The target is an AlpA family transcriptional regulator from Novosphingobium: METIDKPWAGLPATGPLLRPKAAAEYLGCSVSAYYASAARGELPAFIKMGRGHFGSVAVPRPWLDAVIAARVNGGAI

The starting binder is a nanobody (VHH) of 115 residues: QVQLVESGGGLVQAGGSLRLSCAASGFISGNGPVYWYRQAPGKEREWVAAIRLSSGSTEYADSVKGRFTISRDNAKNTVYLQMNSLKPEDTAVYYCYVPSYRHYWGQGTQVTVSA

Structure prediction before any mutation:
């Protein structure tokens, strides 16, 4: 499957934040599936939360909503 | 295609109130959330508030919590942002946003809060 745009591109990196477990649950997939999809560029990578906090990562919920909208409304799939 | 039109902005004194409206020109595809963002001159666009249309649950940025209230009128297919206790730092263009495959930022509505 090939896409030339990422649905979350251009959206501000602000909004309600979801940590990896909650983000996967929001999309209905496992955390490992999320990471695999993100590695392929199909889902947004998690962003680091705050300085000095190792392992603390999250994703803005609007980015996931953009992915969901692309899948429903005629994305490449 | 759905277009979103923001309205209700204006000039208001500090401590005053305004209610912004976000109306859809067609059916809103999906049942996802509606977001309000704002952008002050020379600053990045930032999230302000969110409402999930299916549940009515709401969320707010820390900077506006307790002063702003997001709501929806299902009969009018319109989302509102009630802004109370306005401060000069709330001066910005306000945008509403509905996630979609072909989402579009409108012109927004200007809110100016004078000291």
């Amino acid at each position: 499957m090939e896409t030339i745009d990422k649905p979350w591109a251009g959206l501000p990196a602000t909004g309600p934040l979801l940590r990896p477990k909650a983000a996967a649950e929001y999309l209905g997939c496992s955390v490992s599936a999320y990471y695999a999809s993100a590695a392929r560029g199909e889902l947004p990578a998690f962003i680091k939360m705050g300085r000095g906090h190792f392992g603390s990562v999250a994703v803005p919920r609007p980015w996931l909503d953009a992915v969901i909208a692309a899948r429903v409304n005629g994305g490449a799939i | 295609q759905v277009q979103l039109v923001e309205s209700g902005g204006g000039l208001v004194q500090a401590g005053g109130s305004l209610r912004l409206s976000c109306a859809a020109s067609g059916f809103i595809s999906g049942n996802g959330p509606v977001y309000w963002y704002r952008q002050a001159p020379g600053k990045e666009r930032e999230w302000v508030a969110a409402i999930r249309l299916s549940s009515g649950s709401t969320e707010y940025a820390d900077s506006v919590k307790g002063r702003f209230t997001i709501s929806r009128d299902n009969a009018k297919n319109t989302v509102y942002l009630q802004m109370n206790s306005l401060k000069p730092e709330d001066t910005a263009v306000y945008y509403c946003y509905v996630p979609s495959y072909r989402h579009y930022w409108g012109q927004g509505t200007q809110v100016t809060v004078s000291a």

All complex structures here are predicted, and each outcome is judged from their computed interface scores, with nothing measured. Numbering runs sequentially along each chain and follows no antibody scheme.

The site combines a proline-rich target loop with a helical surface. On the loop, binder framework residues Y37, R45 and W105 gather around P12, while binder W47 covers T14, G15 and P16 and makes a backbone hydrogen bond with T14. Binder Y97 and H103 lie against target L11. On the helical side, the CDR loops meet target Y26, R61, P62, D65 and A70.

## Candidate 1: P33V, P99R

The mutations are P to V at position 33 in CDR1 and P to R at position 99 in CDR3. The modelled interface deteriorates sharply relative to the starting design, which remains the running best. Both prolines rest against target D65, and without them no reliable pose emerges. Arginine might seem a natural partner for aspartate, but replacing proline may cost the loop its shape.

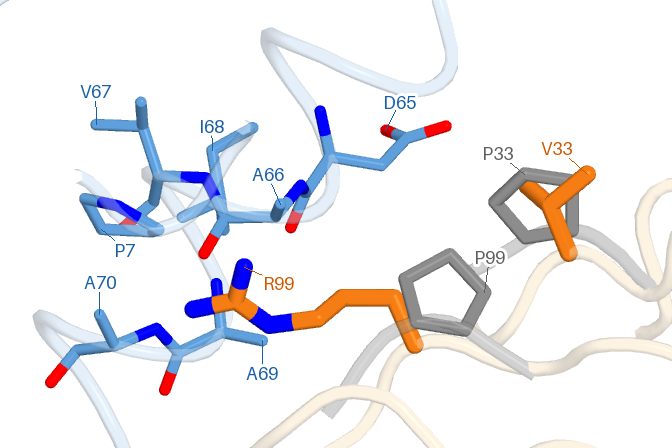
P33V and P99R overlaid on the earlier pose near target D65, A66 and A69, with old side chains gray, new ones orange and target residues blue. Only one of the repeated predictions is pictured each time, with dashes for its possible hydrogen bonds; only those that persist from model to model count as bonds in the text.

## Candidate 2: P33I, S100T

With P to I at position 33 and S to T at position 100 in CDR3, the score is essentially unchanged, and neither mutation is kept. I33 only grazes target Y26, R61 and D65, and binder R52 stops packing against Y26. T100, like serine, just brushes target A69. Both side chains appear tolerated without adding a firm contact.

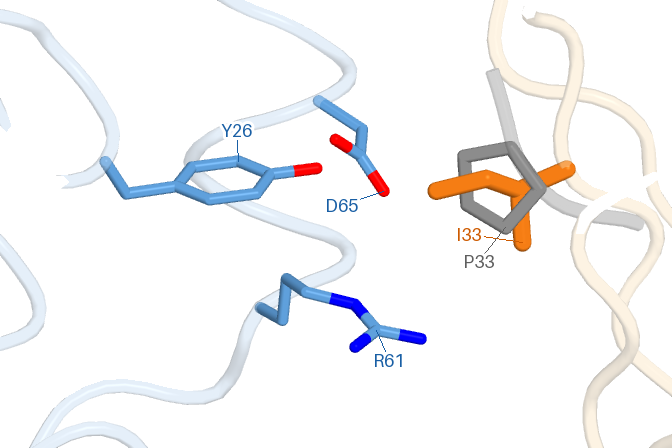
P33I beside target Y26, R61 and D65.

## Candidate 3: E59W, Y97K

Changing E to W at position 59 in CDR2 and Y to K at position 97 in CDR3 gives a candidate far inferior by the score. In the running best, E59 lies against target P16 and forms a salt bridge with R61, while Y97 covers target L11. The variant cannot be placed with confidence. Tryptophan has no charge to offer R61, a plausible cost, though the lysine may also contribute.

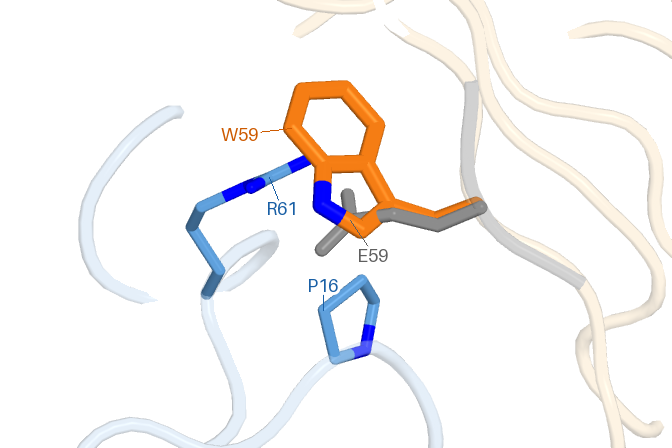
E59W overlaid on the earlier pose, with target P16 and R61.

## Candidate 4: Y97E, S100R

Next come Y to E at position 97 and S to R at position 100, and the modelled interaction gets much weaker. Y97's contact with target L11 and S100's light touch on A69 give way to an uncertain pose. Both mutations bring charge toward nonpolar target residues, which may be unfavorable, but their effects cannot be separated.

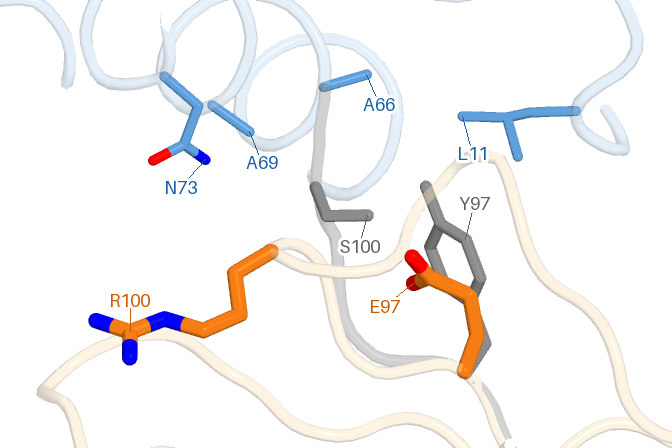
Y97E and S100R overlaid on the earlier pose, with target L11, A66, A69 and N73.

## Candidate 5: Y35F, Y97F

This candidate carries Y to F at position 35 in CDR1 and Y to F at position 97. It is inferior by the score. Y35 sits against target P16 and P62 and hydrogen bonds to R61 and D65, whereas F35 keeps only P62. F97 still meets target L11, and binder R52 loses its packing against Y26. The contacts point to the missing hydroxyl at position 35 as the likelier cause.

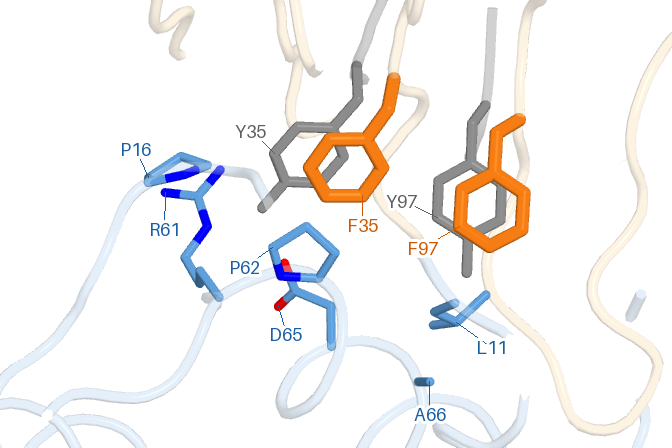
Y35F and Y97F among target L11, P16, R61, P62 and D65.

## Candidate 6: P33E, P99E

After P to E at position 33 and P to E at position 99, the modelled interface deteriorates severely. Two rigid, neutral rings that touched target D65 become flexible acids, and the prediction settles on no dependable pose. Repulsion from the aspartate and looser loops are both reasonable explanations.

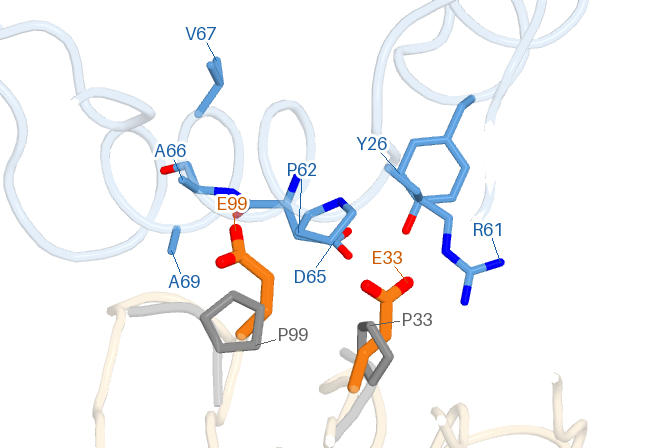
P33E and P99E overlaid on the earlier pose, around target R61, D65 and A66.

## Candidate 7: Y35N, R52S

Y to N at position 35 is paired with R to S at position 52 in CDR2. The result is far inferior by the score, with no trustworthy pose. Asparagine is probably too short to span target P16, R61, P62 and D65 as tyrosine does. Serine removes a positive charge near target R61, but also the side chain that touched and hydrogen bonded to target Y26.

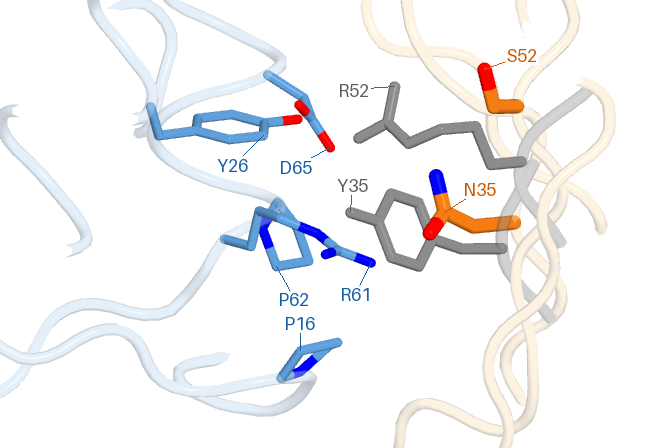
Y35N and R52S with target P16, Y26, R61, P62 and D65.

## Candidate 8: P33L, Y97R

The mutations are P to L at position 33 and Y to R at position 97. The modelled interface improves, and this becomes the running best. Position 33 trades target D65 for R61, where leucine may suit the arginine's hydrocarbon stem. R97 only skims target L11, and binder R52 loses both contacts with Y26.

In this model, binder Y101 reaches target I4, A69 and N73 as well as A70, and binder H103 hydrogen bonds to the backbone of target A9. The new contacts may outweigh the losses, but neither mutation can be credited alone.

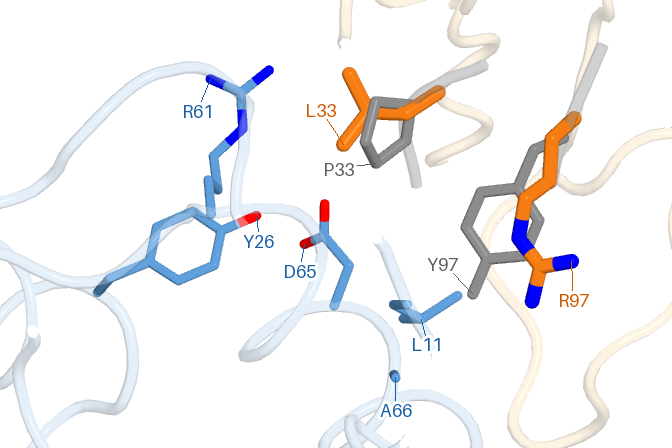
P33L and Y97R with target L11, Y26, R61 and D65.

## Candidate 9: S100L, Y101L

With S to L at position 100 and Y to L at position 101, both in CDR3, the modelled interaction gets much weaker. L100 gains packing against target A69, A70 and I77, but L101 leaves the tyrosine's patch and merely brushes I77. The binder shifts: Y35 loses target P16 and its bond to R61, and E59 also leaves P16. New contacts with target D65 and Y26 apparently do not compensate.

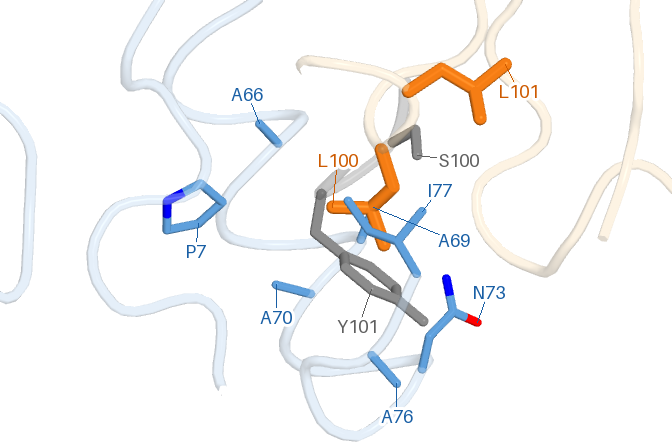
S100L and Y101L near target A69, A70, N73 and I77.

## Candidate 10: Y35I, E59Y

Y to I at position 35 and E to Y at position 59 make a candidate far inferior by the score. Both original residues touch target P16 and engage R61, one by a hydrogen bond and the other by a salt bridge. The variant has no reliable placement, plausibly because R61 loses both polar partners at once.

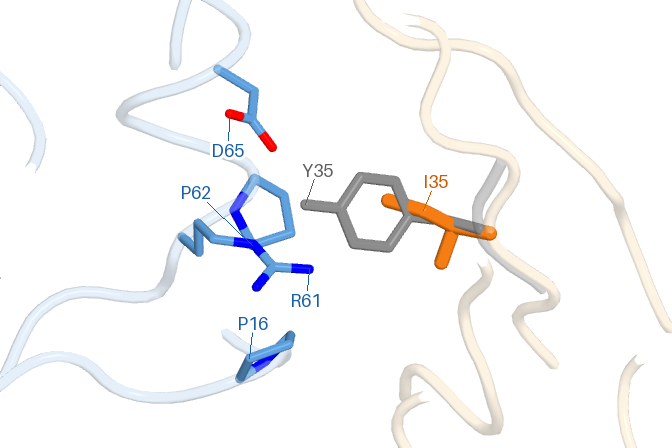
Y35I overlaid on the earlier pose, with target P16, R61, P62 and D65.

## Candidate 11: Y101F, H103Q

Two CDR3 mutations, Y to F at position 101 and H to Q at position 103, give a candidate superior by the score, and both join the running best. F101 retains target I4, A69, A70 and N73, suggesting that this patch needs no hydroxyl. Where H103 hydrogen bonded to the target backbone at A9, Q103 does so at P7 and also lies against L11. The flexible amide may fit this loop better, although the gain belongs to the pair.

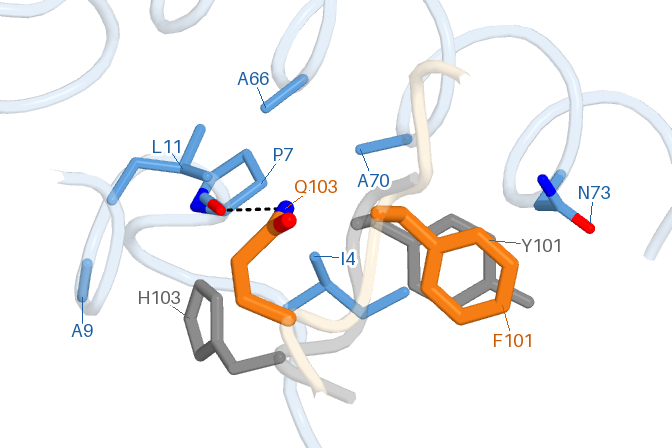
Y101F and H103Q with target I4, P7, A9, L11, A70 and N73.

## Candidate 12: Y35I, F101Y

Here Y to I at position 35 accompanies F to Y at position 101, and the modelled interface deteriorates greatly. The pose is too uncertain to assign new contacts. Tyrosine at 101 already fitted the patch around target A70 in earlier designs, so suspicion falls on I35, which cannot reproduce the hydrogen bonds to target R61 and D65.

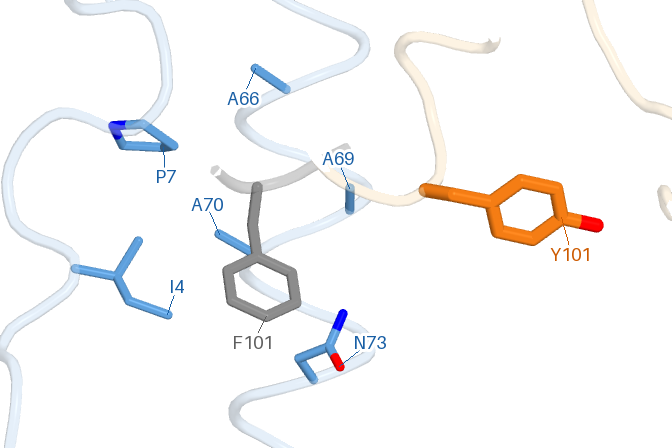
F101Y overlaid on the earlier pose, near target I4, A69, A70 and N73.

## Candidate 13: R52S, F101L

The modelled interaction gets much weaker with R to S at position 52 and F to L at position 101. Neither new residue holds a consistent target contact. Binder L33 moves from target R61 to D65, and Y35 loses P16 and its bond to R61. Any relief of repulsion between R52 and target R61 seems outweighed, perhaps by the loss of the ring's broad contact at 101.

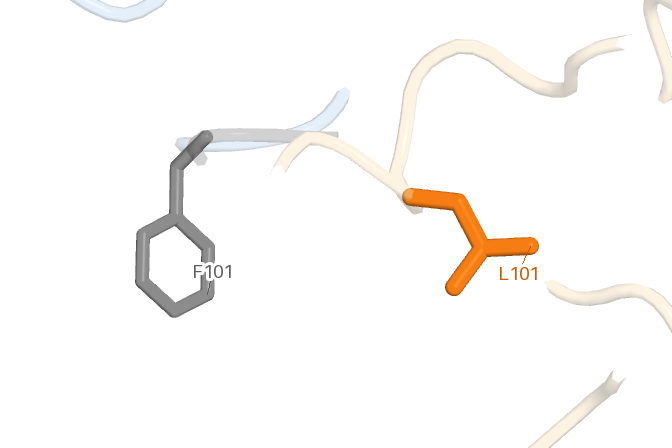
F101L with the old binder overlaid on the new pose and no target residue near enough to draw.

## Candidate 14: L33A, S100R

This candidate has L to A at position 33 and S to R at position 100, and is far inferior by the score. A33 gives up leucine's contact with target R61, and R100 finds no stable partner where serine skimmed A66 and A69. The binder moves, taking F101 off target A69 and N73. Alanine may be too short, and arginine too bulky beside the helix.

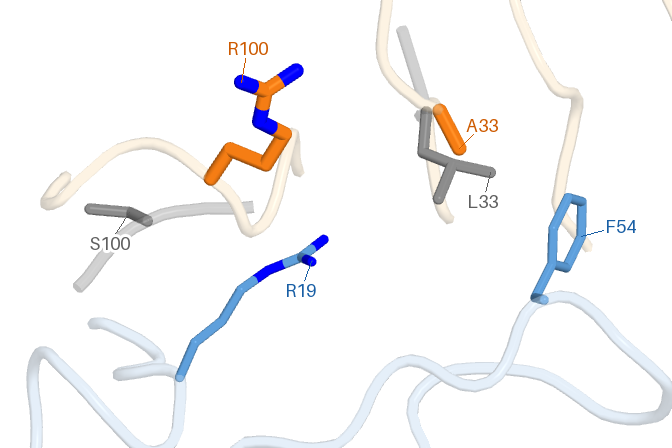
L33A and S100R with the old binder overlaid on the new pose, alongside target R19 and F54.

## Candidate 15: L33F, Y35Q

Following L to F at position 33 and Y to Q at position 35, the modelled interface deteriorates sharply. F33 meets target D65 instead of R61. Q35 only grazes P62 and D65, without tyrosine's hydrogen bonds, so polarity alone appears insufficient. Farther away, binder R45 loses target P12, and F101 exchanges target A69 for G75.

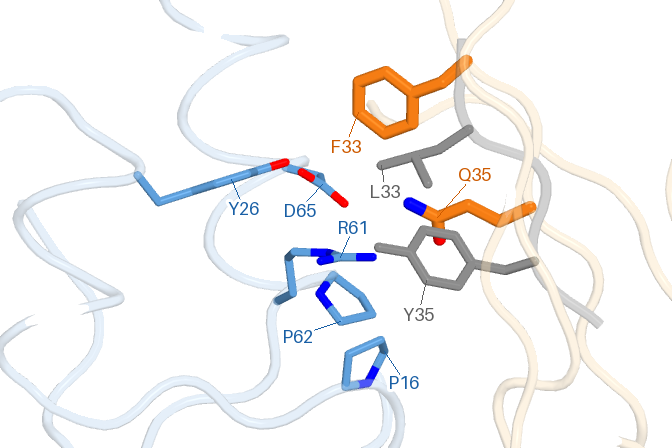
L33F and Y35Q with target P16, Y26, R61, P62 and D65.

## Candidate 16: Y35F, S100Q

Y to F at position 35 is combined with S to Q at position 100, and the modelled interaction gets far weaker. No convincing pose results. F35 lacks the hydroxyl that engages target R61 and D65, as in candidate 5. The longer Q100 may add crowding near target A66 and A69, though there are no contacts to confirm this.

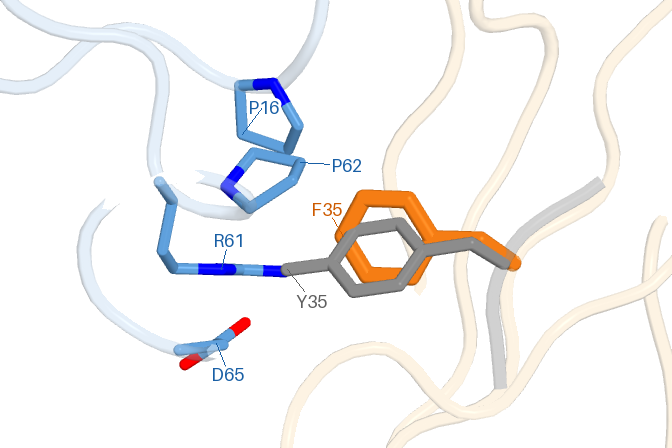
Y35F overlaid on the earlier pose, beside target P16, R61, P62 and D65.

## Candidate 17: R52Y, S100H

With R to Y at position 52 and S to H at position 100, the candidate is far inferior by the score. Locally the chemistry looks attractive: Y52 replaces a like charge near target R61 with packing and a hydrogen bond, while H100 lightly touches P7, A66 and A69. However, binder L33 loses R61, Y35 loses P16, and F101 swaps A69 for G75. The cost may lie in these displaced neighbors.

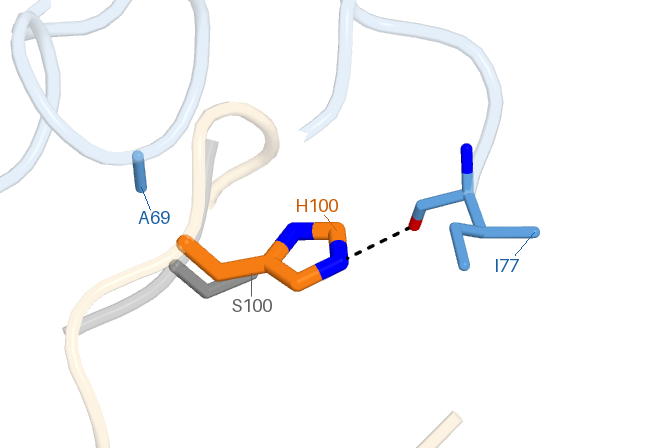
S100H with target A69 and I77.

## Candidate 18: P99Q, S100N

The mutations are P to Q at position 99 and S to N at position 100, and the modelled interface deteriorates greatly. Position 99 moves from target D65 to A66, and N100 only brushes A69 and N73. In the altered pose, binder L33 leaves target R61, and Y35 loses P16 and its bond to R61. The original proline and serine may help hold the binder in register.

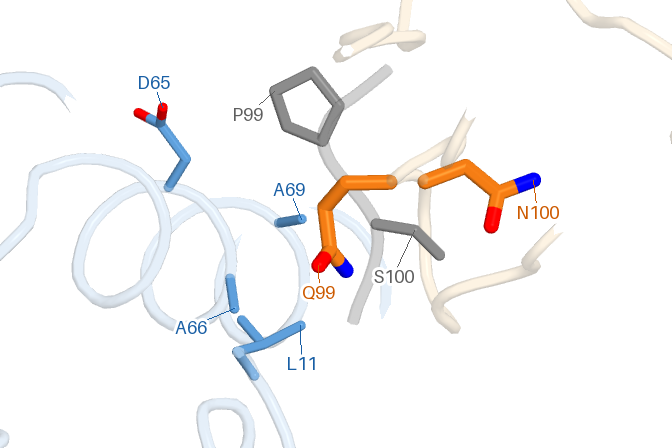
P99Q and S100N near target L11, D65, A66 and A69.

## The overall best and what the target favors

Candidate 11 is the overall best, carrying P33L, Y97R, Y101F and H103Q: QVQLVESGGGLVQAGGSLRLSCAASGFISGNGLVYWYRQAPGKEREWVAAIRLSSGSTEYADSVKGRFTISRDNAKNTVYLQMNSLKPEDTAVYYCRVPSFRQYWGQGTQVTVSA

It is far superior to the starting design by the score, and its predicted interface is moderately confident.

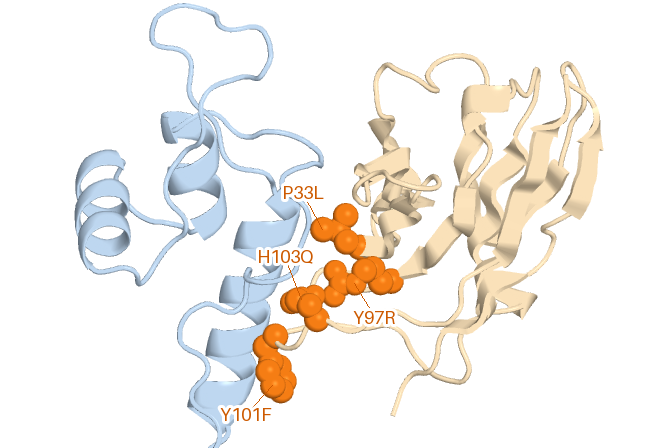
The whole final complex, with the target pale blue, the binder pale orange and the side chains changed from the start as orange spheres.

The predictions favor a binder that surrounds target R61 with complementary chemistry: leucine at 33 for packing, glutamate at 59 for a salt bridge, and tyrosine at 35, which lies against target P16 and P62 while hydrogen bonding to R61 and D65. Binder Y37, R45, W47 and W105 cover the target loop from P12 to P16, though no mutation tests them.

In CDR3, the models favor proline at 99, a small residue at 100, an aromatic ring at 101 against target I4, A69, A70 and N73, and glutamine at 103 to reach the target backbone. Arginine is accepted at 97 alongside L33, despite making little contact.

The predictions argue against replacing Y35 or E59, putting leucine at 101, exchanging P99 for long polar or charged residues, or enlarging position 100 beyond threonine. Since all mutations come in pairs, these preferences are inferences. Across them, a new local contact tends to fare poorly in the models when it comes with Y35 losing its hold on the target.